Researcher: The target is a DUF3568 family protein from an Armatimonadota bacterium, with this sequence: MKWTGWLAVTTVTILLLSGTGHAADVYCGSMRCFEVKIAAGGHSAQARADRAMNVLNQYLGGKTGKFTLRTKRSHVEVLLNGDLLVTVTTADVRAAQSQSTRALAGSWRAALSRAFEATKAQK

The starting design is an 89-residue minibinder: SPEELFEEFKKKAEEILEEAKKKKLDSDELIKADNEVQELMYKFKEKVEKLPAPTEEEKERQKEIIRKGMEVGEKISEEIFKLIEEVEQ

Here is the predicted structure of the unmutated complex.
């Protein structure tokens, strides 16, 4: 599906190959938190990122954004106020070249917490 | 006062980190310790936000204290994750 020479799109598109990767960024407001590099758990990278952003948006309107981690046998869950935001898997660890699911989850949680607080402060 | 709440949070969070080092916690226990620090940090933030701030000066004082507390919490989490990295080596 990598045809060149078309263009009726708006984005600049460039178009080209950049939009065809499997990776997807997670944003909180305008701030990029982290990148989901691969599919996992039967969901595409974009679906995982979209779910994370849906959970973030649920809380941006007023409540404290408490980010915690919940460990499982082979993965770590990142929670926002107890709601599952994203699951960090061993596949994510390999794709990100991280040391472990715990280390990667900590990095994602730290980025999420900073972005959430900064986004709320803009109001 | 916001400063008293900050010092209370900082003391408790530092105690959690020092106990984690002393007890040589494993990575699962270290994650629980980090979650406890996060709980304390967000409770601290909430308590400061509930204090009256009728002037812009008091509002800025609250924002600054919250910013400092979040920075302390972030630094303590960084130390906990260094311990996780050491344990998982």
């Amino acid at each position: 599906m990598k045809w060149t020479g078309w263009l009726a799109v708006t984005t600049v598109t460039i178009l080209l190959l950049s939009g065809t990767g499997h990776a997807a960024d997670v944003y909180c407001g305008s701030m990029r938190c982290f990148e989901v590099k691969i599919a996992a758990g039967g969901h595409s990278a974009q679906a995982r990122a979209d779910r994370a952003m849906n959970v973030l948006n649920q809380y941006l309107g007023g409540k404290t954004g408490k980010f915690t981690l919940r460990t499982k046998r082979s993965h770590v869950e990142v929670l926002l106020n107890g709601d599952l935001l994203v699951t960090v898997t061993t596949a994510d660890v390999r794709a990100a070249q991280s040391q472990s699911t715990r280390a990667l989850a900590g990095s994602w949680r730290a980025a999420l917490s900073r972005a959430f607080e900064a986004t709320k402060a803009q109001k | 006062s916001p400063e008293e709440l900050f010092e209370e949070f900082k003391k408790k969070a530092e105690e959690i980190l020092e106990e984690a080092k002393k007890k040589k916690l494993d990575s699962d226990e270290l994650i629980k310790a980090d979650n406890e620090v996060q709980e304390l940090m967000y409770k601290f933030k909430e308590k400061v936000e509930k204090l009256p701030a009728p002037t812009e000066e008091e509002k800025e004082r609250q924002k600054e204290i919250i910013r400092k507390g979040m920075e302390v919490g972030e630094k303590i989490s960084e130390e906990i994750f260094k311990l996780i990295e050491e344990v998982e080596q």

How does it sit on the target?

Modeller: All structures and outcomes here are computed predictions, untested by experiment. The binder docks through its second and third helices. On helix 2, D28, D34, E39 and K45 form salt bridges with target R102, R109, K66 and E117, respectively, while N35 and Y42 hydrogen-bond to the target's backbone. On helix 3, E74 pairs with target R114 and E88 with target R102. Binder I31 and F81 both rest against target L69.

Researcher: Call the best design so far the template. How does the K45R variant compare with it in affinity?

Modeller: It is predicted to fall short. Binder K45 pairs with target E117 but lies near the positive target K120. Arginine keeps the charge, yet the variant has no reliable docking, so the contacts leave the loss unexplained.

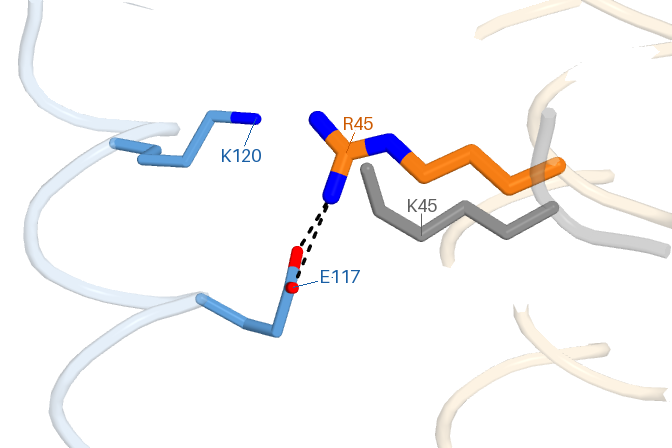
Binder K45R beside target E117 and K120, with the old side chain gray, the new one orange and target residues blue. Here and below, any dashes link polar atoms that lie close in one sampled model; the discussion ignores those that don't recur across predictions.

Researcher: What happens to binding in the I84L variant?

Modeller: Predicted binding drops sharply. Binder I84, on helix 3, only grazes target R102. Leucine merely moves a branch in the side chain, but the binding mode becomes uncertain, which so light a contact hardly explains.

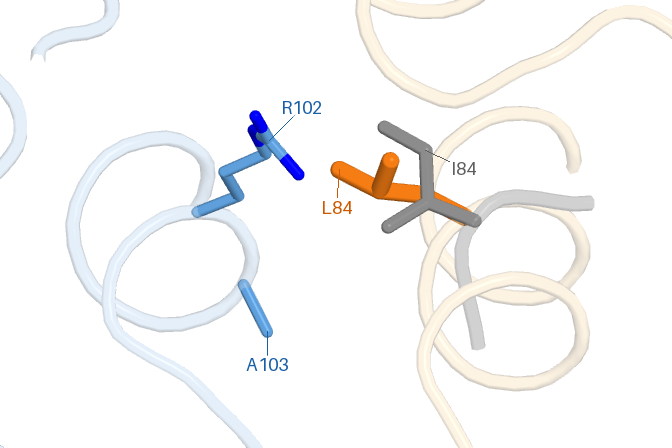
Binder I84L near target R102 and A103.

Researcher: What's E74M likely to do to binding?

Modeller: It is expected to diminish it. Binder E74 lies against target R114 and pairs with its charge. Neutral methionine cannot keep that bridge, which may matter in this template, and no dependable placement emerges.

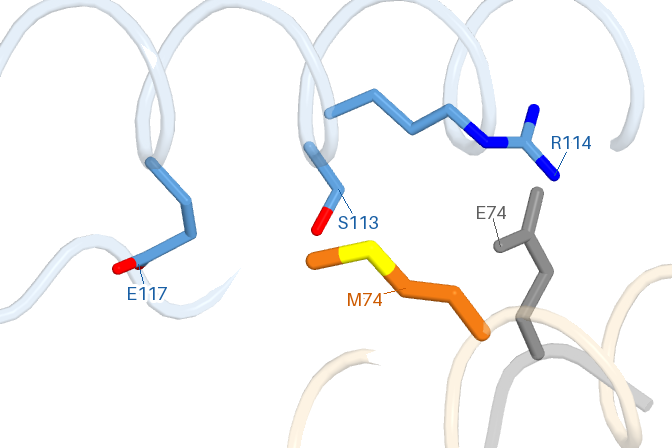
Binder E74M with target S113, R114 and E117.

Researcher: How does K45V compare with the template?

Modeller: Its predicted affinity is lower, and its docking is unresolved. Valine is short and uncharged, so it cannot bridge to target E117. Arginine also loses here, though, so charge alone seems an incomplete explanation.

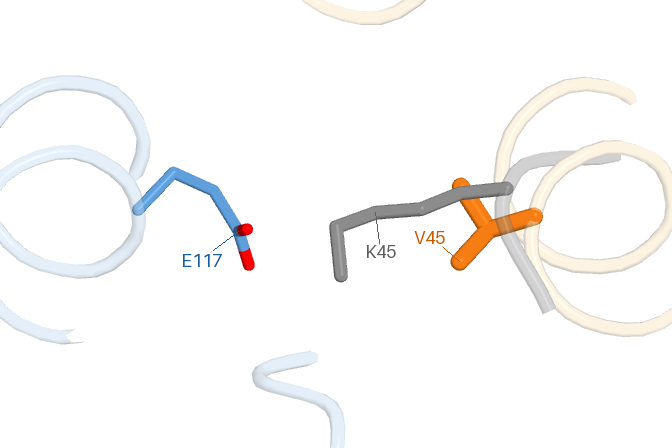
Binder K45V opposite target E117.

Researcher: What happens to binding with M70N+E74M+I84L?

Modeller: It goes up greatly in the prediction, and this variant becomes the template. All three swaps are on helix 3. Binder N70 keeps methionine's contact with target E117 and adds hydrogen bonds to the side chain and backbone of target S113. Binder M74 spreads over target A110, S113 and R114, while binder E71 takes up a salt bridge with that arginine. Binder L84 now settles against target R102.

Elsewhere, binder Y42 trades its hydrogen bond to target S113 for one to the backbone of target F67, and binder N35 loses its backbone bond. Since E74M and I84L each lose alone, the swaps appear to depend on their neighbours, but no variant isolates M70N.

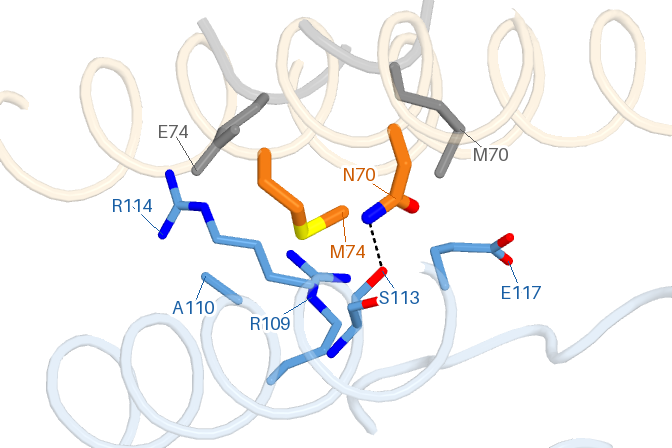
Binder E74M and M70N with target A110, S113, R114 and E117.

Researcher: What's E78R likely to do?

Modeller: Diminish predicted binding severely. Binder E78, on helix 3, touches target A110 and bridges to target R114. Reversing its charge plausibly turns attraction into repulsion, though there is no trustworthy structure to show it.

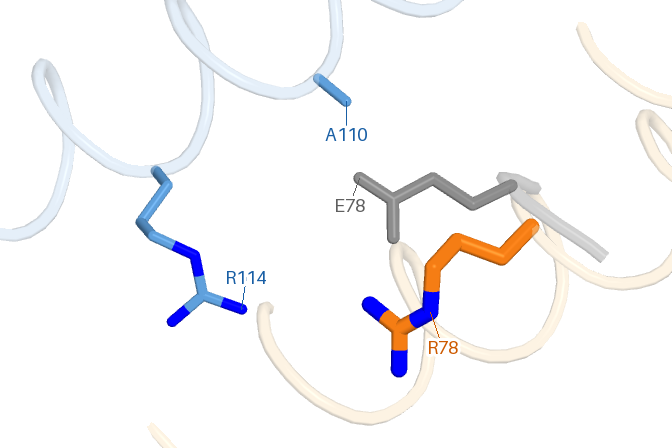
Binder E78R near target A110 and R114.

Researcher: How does I31D+K63V+E88T compare in affinity?

Modeller: It is predicted to match the template closely, and the swaps are not kept. Binder D31 replaces packing against target R102 with a salt bridge, and V63 touches target A121 as the lysine does. Binder T88 gives up glutamate's links to target R102 and S100, while binder E85 gains a hydrogen bond to that serine. The gains and losses may cancel.

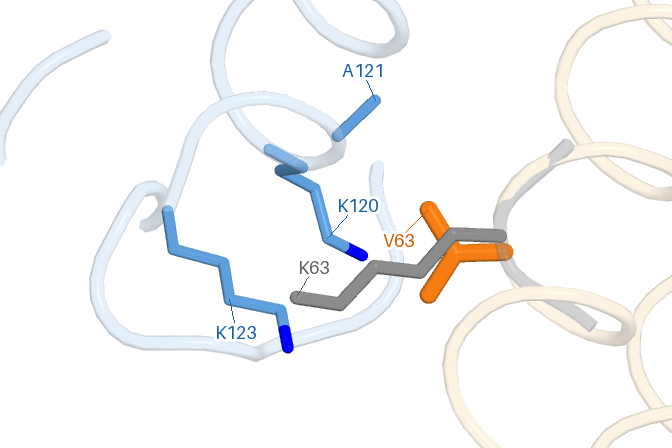
Binder K63V with target K120, A121 and K123.

Researcher: What happens with D34S+E78T+F81Y?

Modeller: Computed binding falls steeply, leaving no clear docking. Serine and threonine remove the charges that pair with target R109 and R114. Tyrosine adds a hydroxyl to a ring nestled against target L69, R102 and G106. Any of these could contribute.

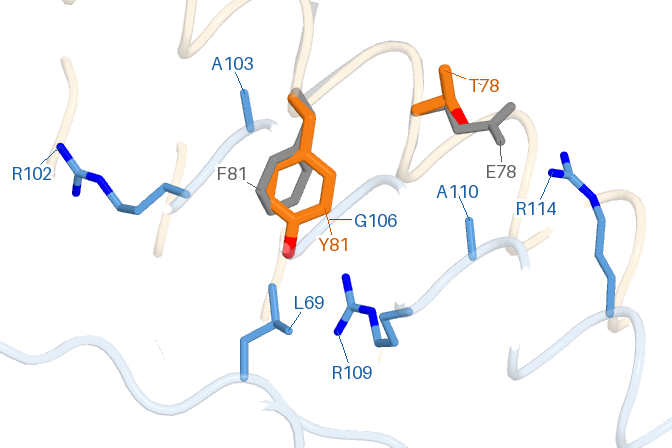
Binder F81Y and E78T, overlaid on the template's pose, near target L69, R102, G106, A110 and R114.

Researcher: What's F81Y likely to do alone?

Modeller: It is expected to weaken binding. The helix 3 ring still meets target L69 and R102 but loses target G106. Glycine lets a ring come very close to a helix, and that snug spot may have little room for a polar hydroxyl.

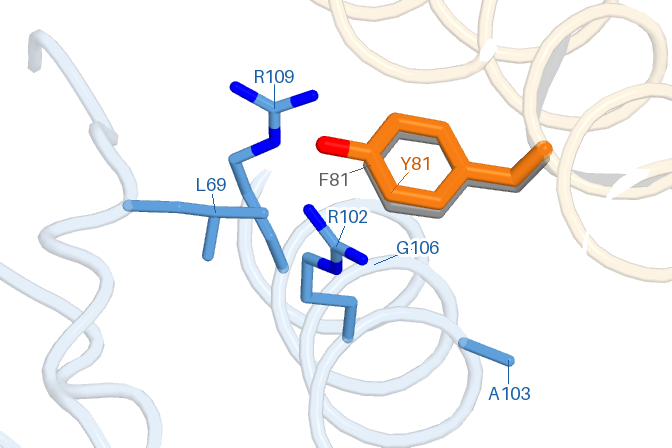
Binder F81Y among target L69, R102 and G106.

Researcher: How does Q38W+K75Y+E85Y compare with the template?

Modeller: It falls short in predicted affinity. On helix 2, W38 keeps glutamine's contact with target R109 and also reaches target S113. On helix 3, Y75 loses lysine's faint contact with target R114, and Y85 stays against target Q99 and A103. Binder N70 loses its hydrogen bonds to target S113, perhaps crowded by the tryptophan, but the swaps cannot be judged separately.

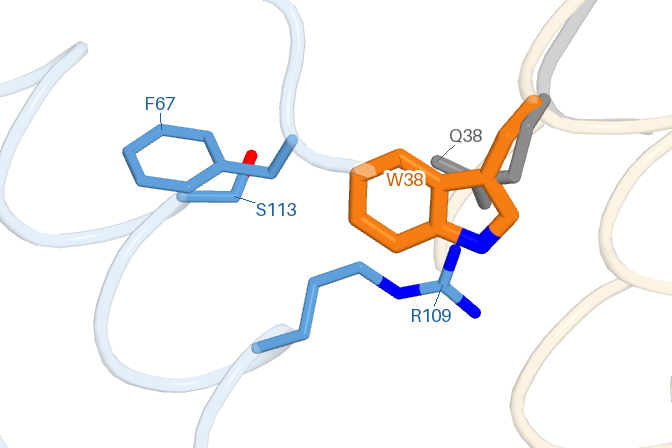
Binder Q38W with target F67, R109 and S113.

Researcher: What happens to binding in the E78D variant?

Modeller: It is predicted to go down. Aspartate keeps the bridge to target R114 but, one carbon shorter, no longer touches target A110. Binder Y42 also loses its backbone bonds to target G65 and F67, although binder E49 gains a bridge to target K120. Reach seems to matter here as well as charge.

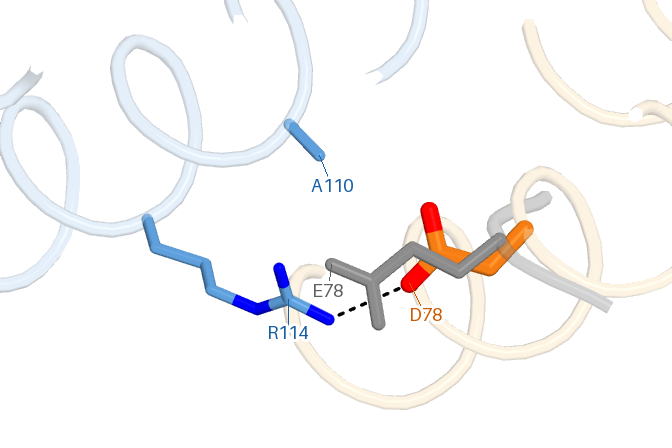
Binder E78D beside target A110 and R114.

Researcher: What's Q38E+M74A+E78L likely to do?

Modeller: Greatly reduce predicted binding. Binder E38 puts an acid near target R109, which sounds suitable, but A74 lacks methionine's reach across the target helix and L78 cannot pair with target R114. With the complex uncertain, no single swap can be blamed.

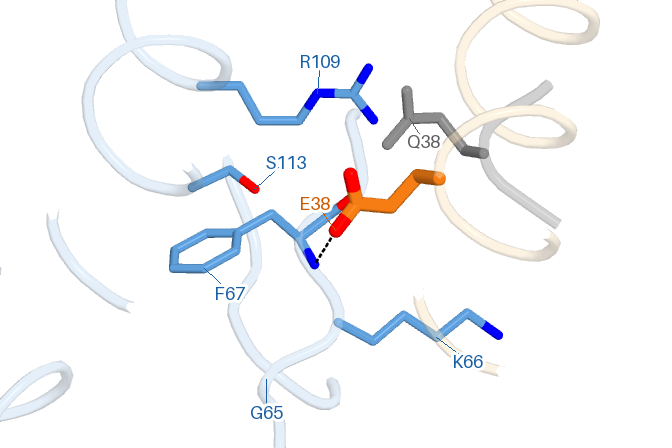
Binder Q38E near target F67, R109 and S113.

Researcher: How does K45R compare on the present template?

Modeller: It is predicted to outperform it, and is carried forward. Binder R45 retains lysine's bridge to target E117, and its broad guanidinium group adds hydrogen bonds to target T64 and the backbone of target G65. Binder I31 and N35 regain their contacts with target L69, while binder Y42 and N70 lose backbone bonds. The same swap loses on the starting design, so the helix 3 changes may position arginine to reach this loop.

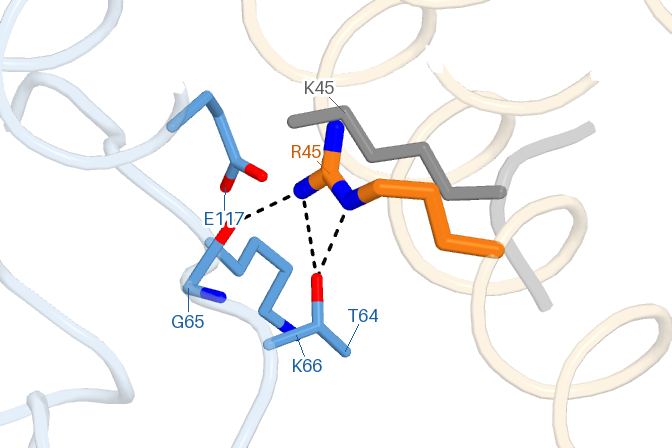
Binder K45R with target T64, G65, K66 and E117.

Researcher: What happens to binding with L84N?

Modeller: Modelled binding goes down sharply, and the binder finds no convincing position. Binder L84 lies against target R102 and A103. Asparagine is similar in shape but polar, and probably suits the alanine and the arginine's carbon stem poorly.

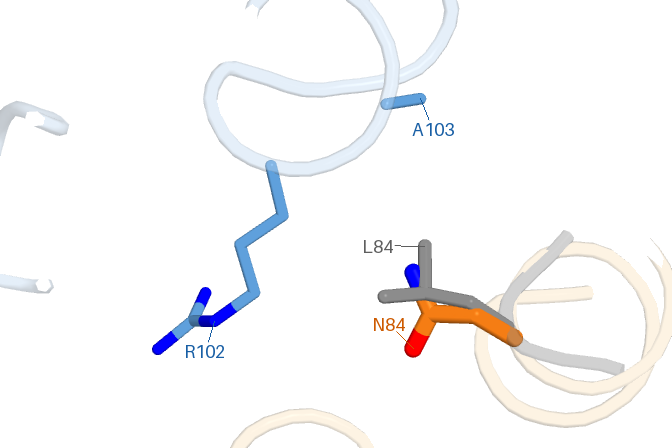
Binder L84N, overlaid on the template's pose, beside target R102 and A103.

Researcher: What's E39D likely to do?

Modeller: Enhance binding, by the prediction, so this variant becomes the template. On helix 2, D39 keeps the salt bridge to target K66 without glutamate's packing against it, and binder E88 regains its bridge to target R102. The shorter acid may let the binder settle differently, though the local contacts do not explain the gain.

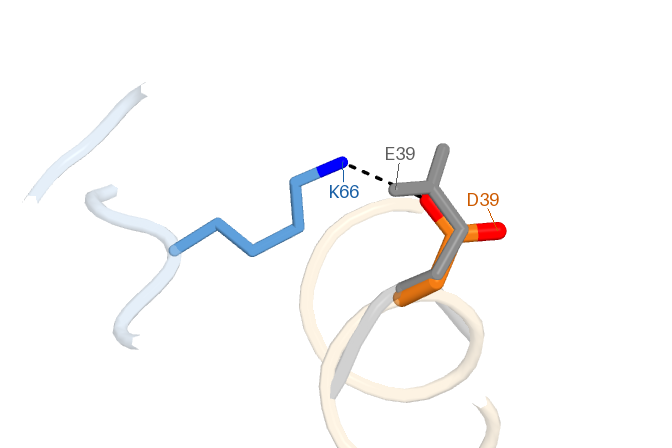
Binder E39D opposite target K66.

Researcher: How does R45K+N70M+L84I compare with that template?

Modeller: Its predicted affinity is far lower, with no reliable docking. These swaps restore three starting residues, removing the arginine that bonds to target T64 and G65 and the leucine that covers target R102 and A103. Binder N70 only brushes target E117 in this template, so its share is unclear.

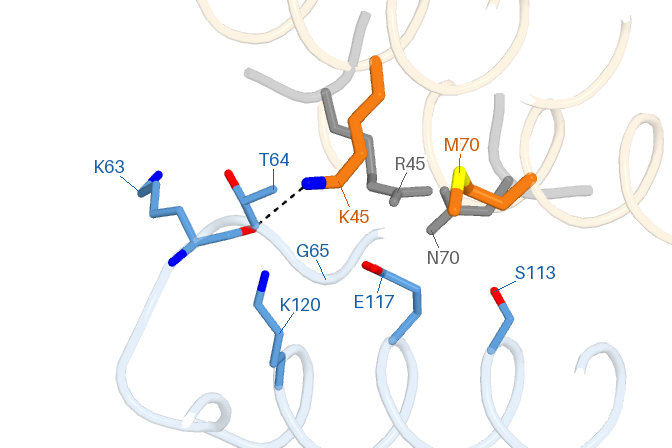
Binder R45K and N70M with target T64, G65, S113 and E117.

Researcher: Which design is best overall?

Modeller: The one carrying E39D+K45R+M70N+E74M+I84L. It is predicted to bind far better than the start, with a confidently modelled interface. Its sequence is: SPEELFEEFKKKAEEILEEAKKKKLDSDELIKADNEVQDLMYKFREKVEKLPAPTEEEKERQKEIIRKGNEVGMKISEEIFKLLEEVEQ

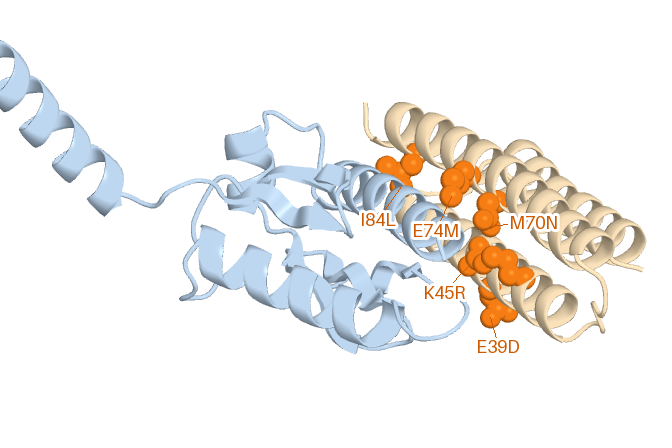
The whole final complex, with the target pale blue, the binder pale orange and side chains that differ from the start as orange spheres.

Researcher: What does this target want from a binder?

Modeller: The predictions favor acids facing its positive side chains: binder D28 and E88 at target R102, binder D34 at target R109, and binder D39 at target K66. Binder E88 appears dispensable in a variant where D31 supplies another bridge. Along the target's loop and strand, they favor hydrogen-bond partners for the backbone, namely binder R45 and N35, with the Y42 ring lying against the loop.

They also favor closely fitted nonpolar groups: binder I31 and F81 on target L69, binder L84 on target R102 and A103, and binder M74 on target R114. Binder N70, M74 and L84 are best treated as a set, and R45 helps only in the template that has them.

On the binder, they argue against a hydroxyl on ring 81, a polar amide at 84, and shortening or reversing the acid at 78. Every variant that replaces E78 fares worse, even though it is not among the final design's main contacts.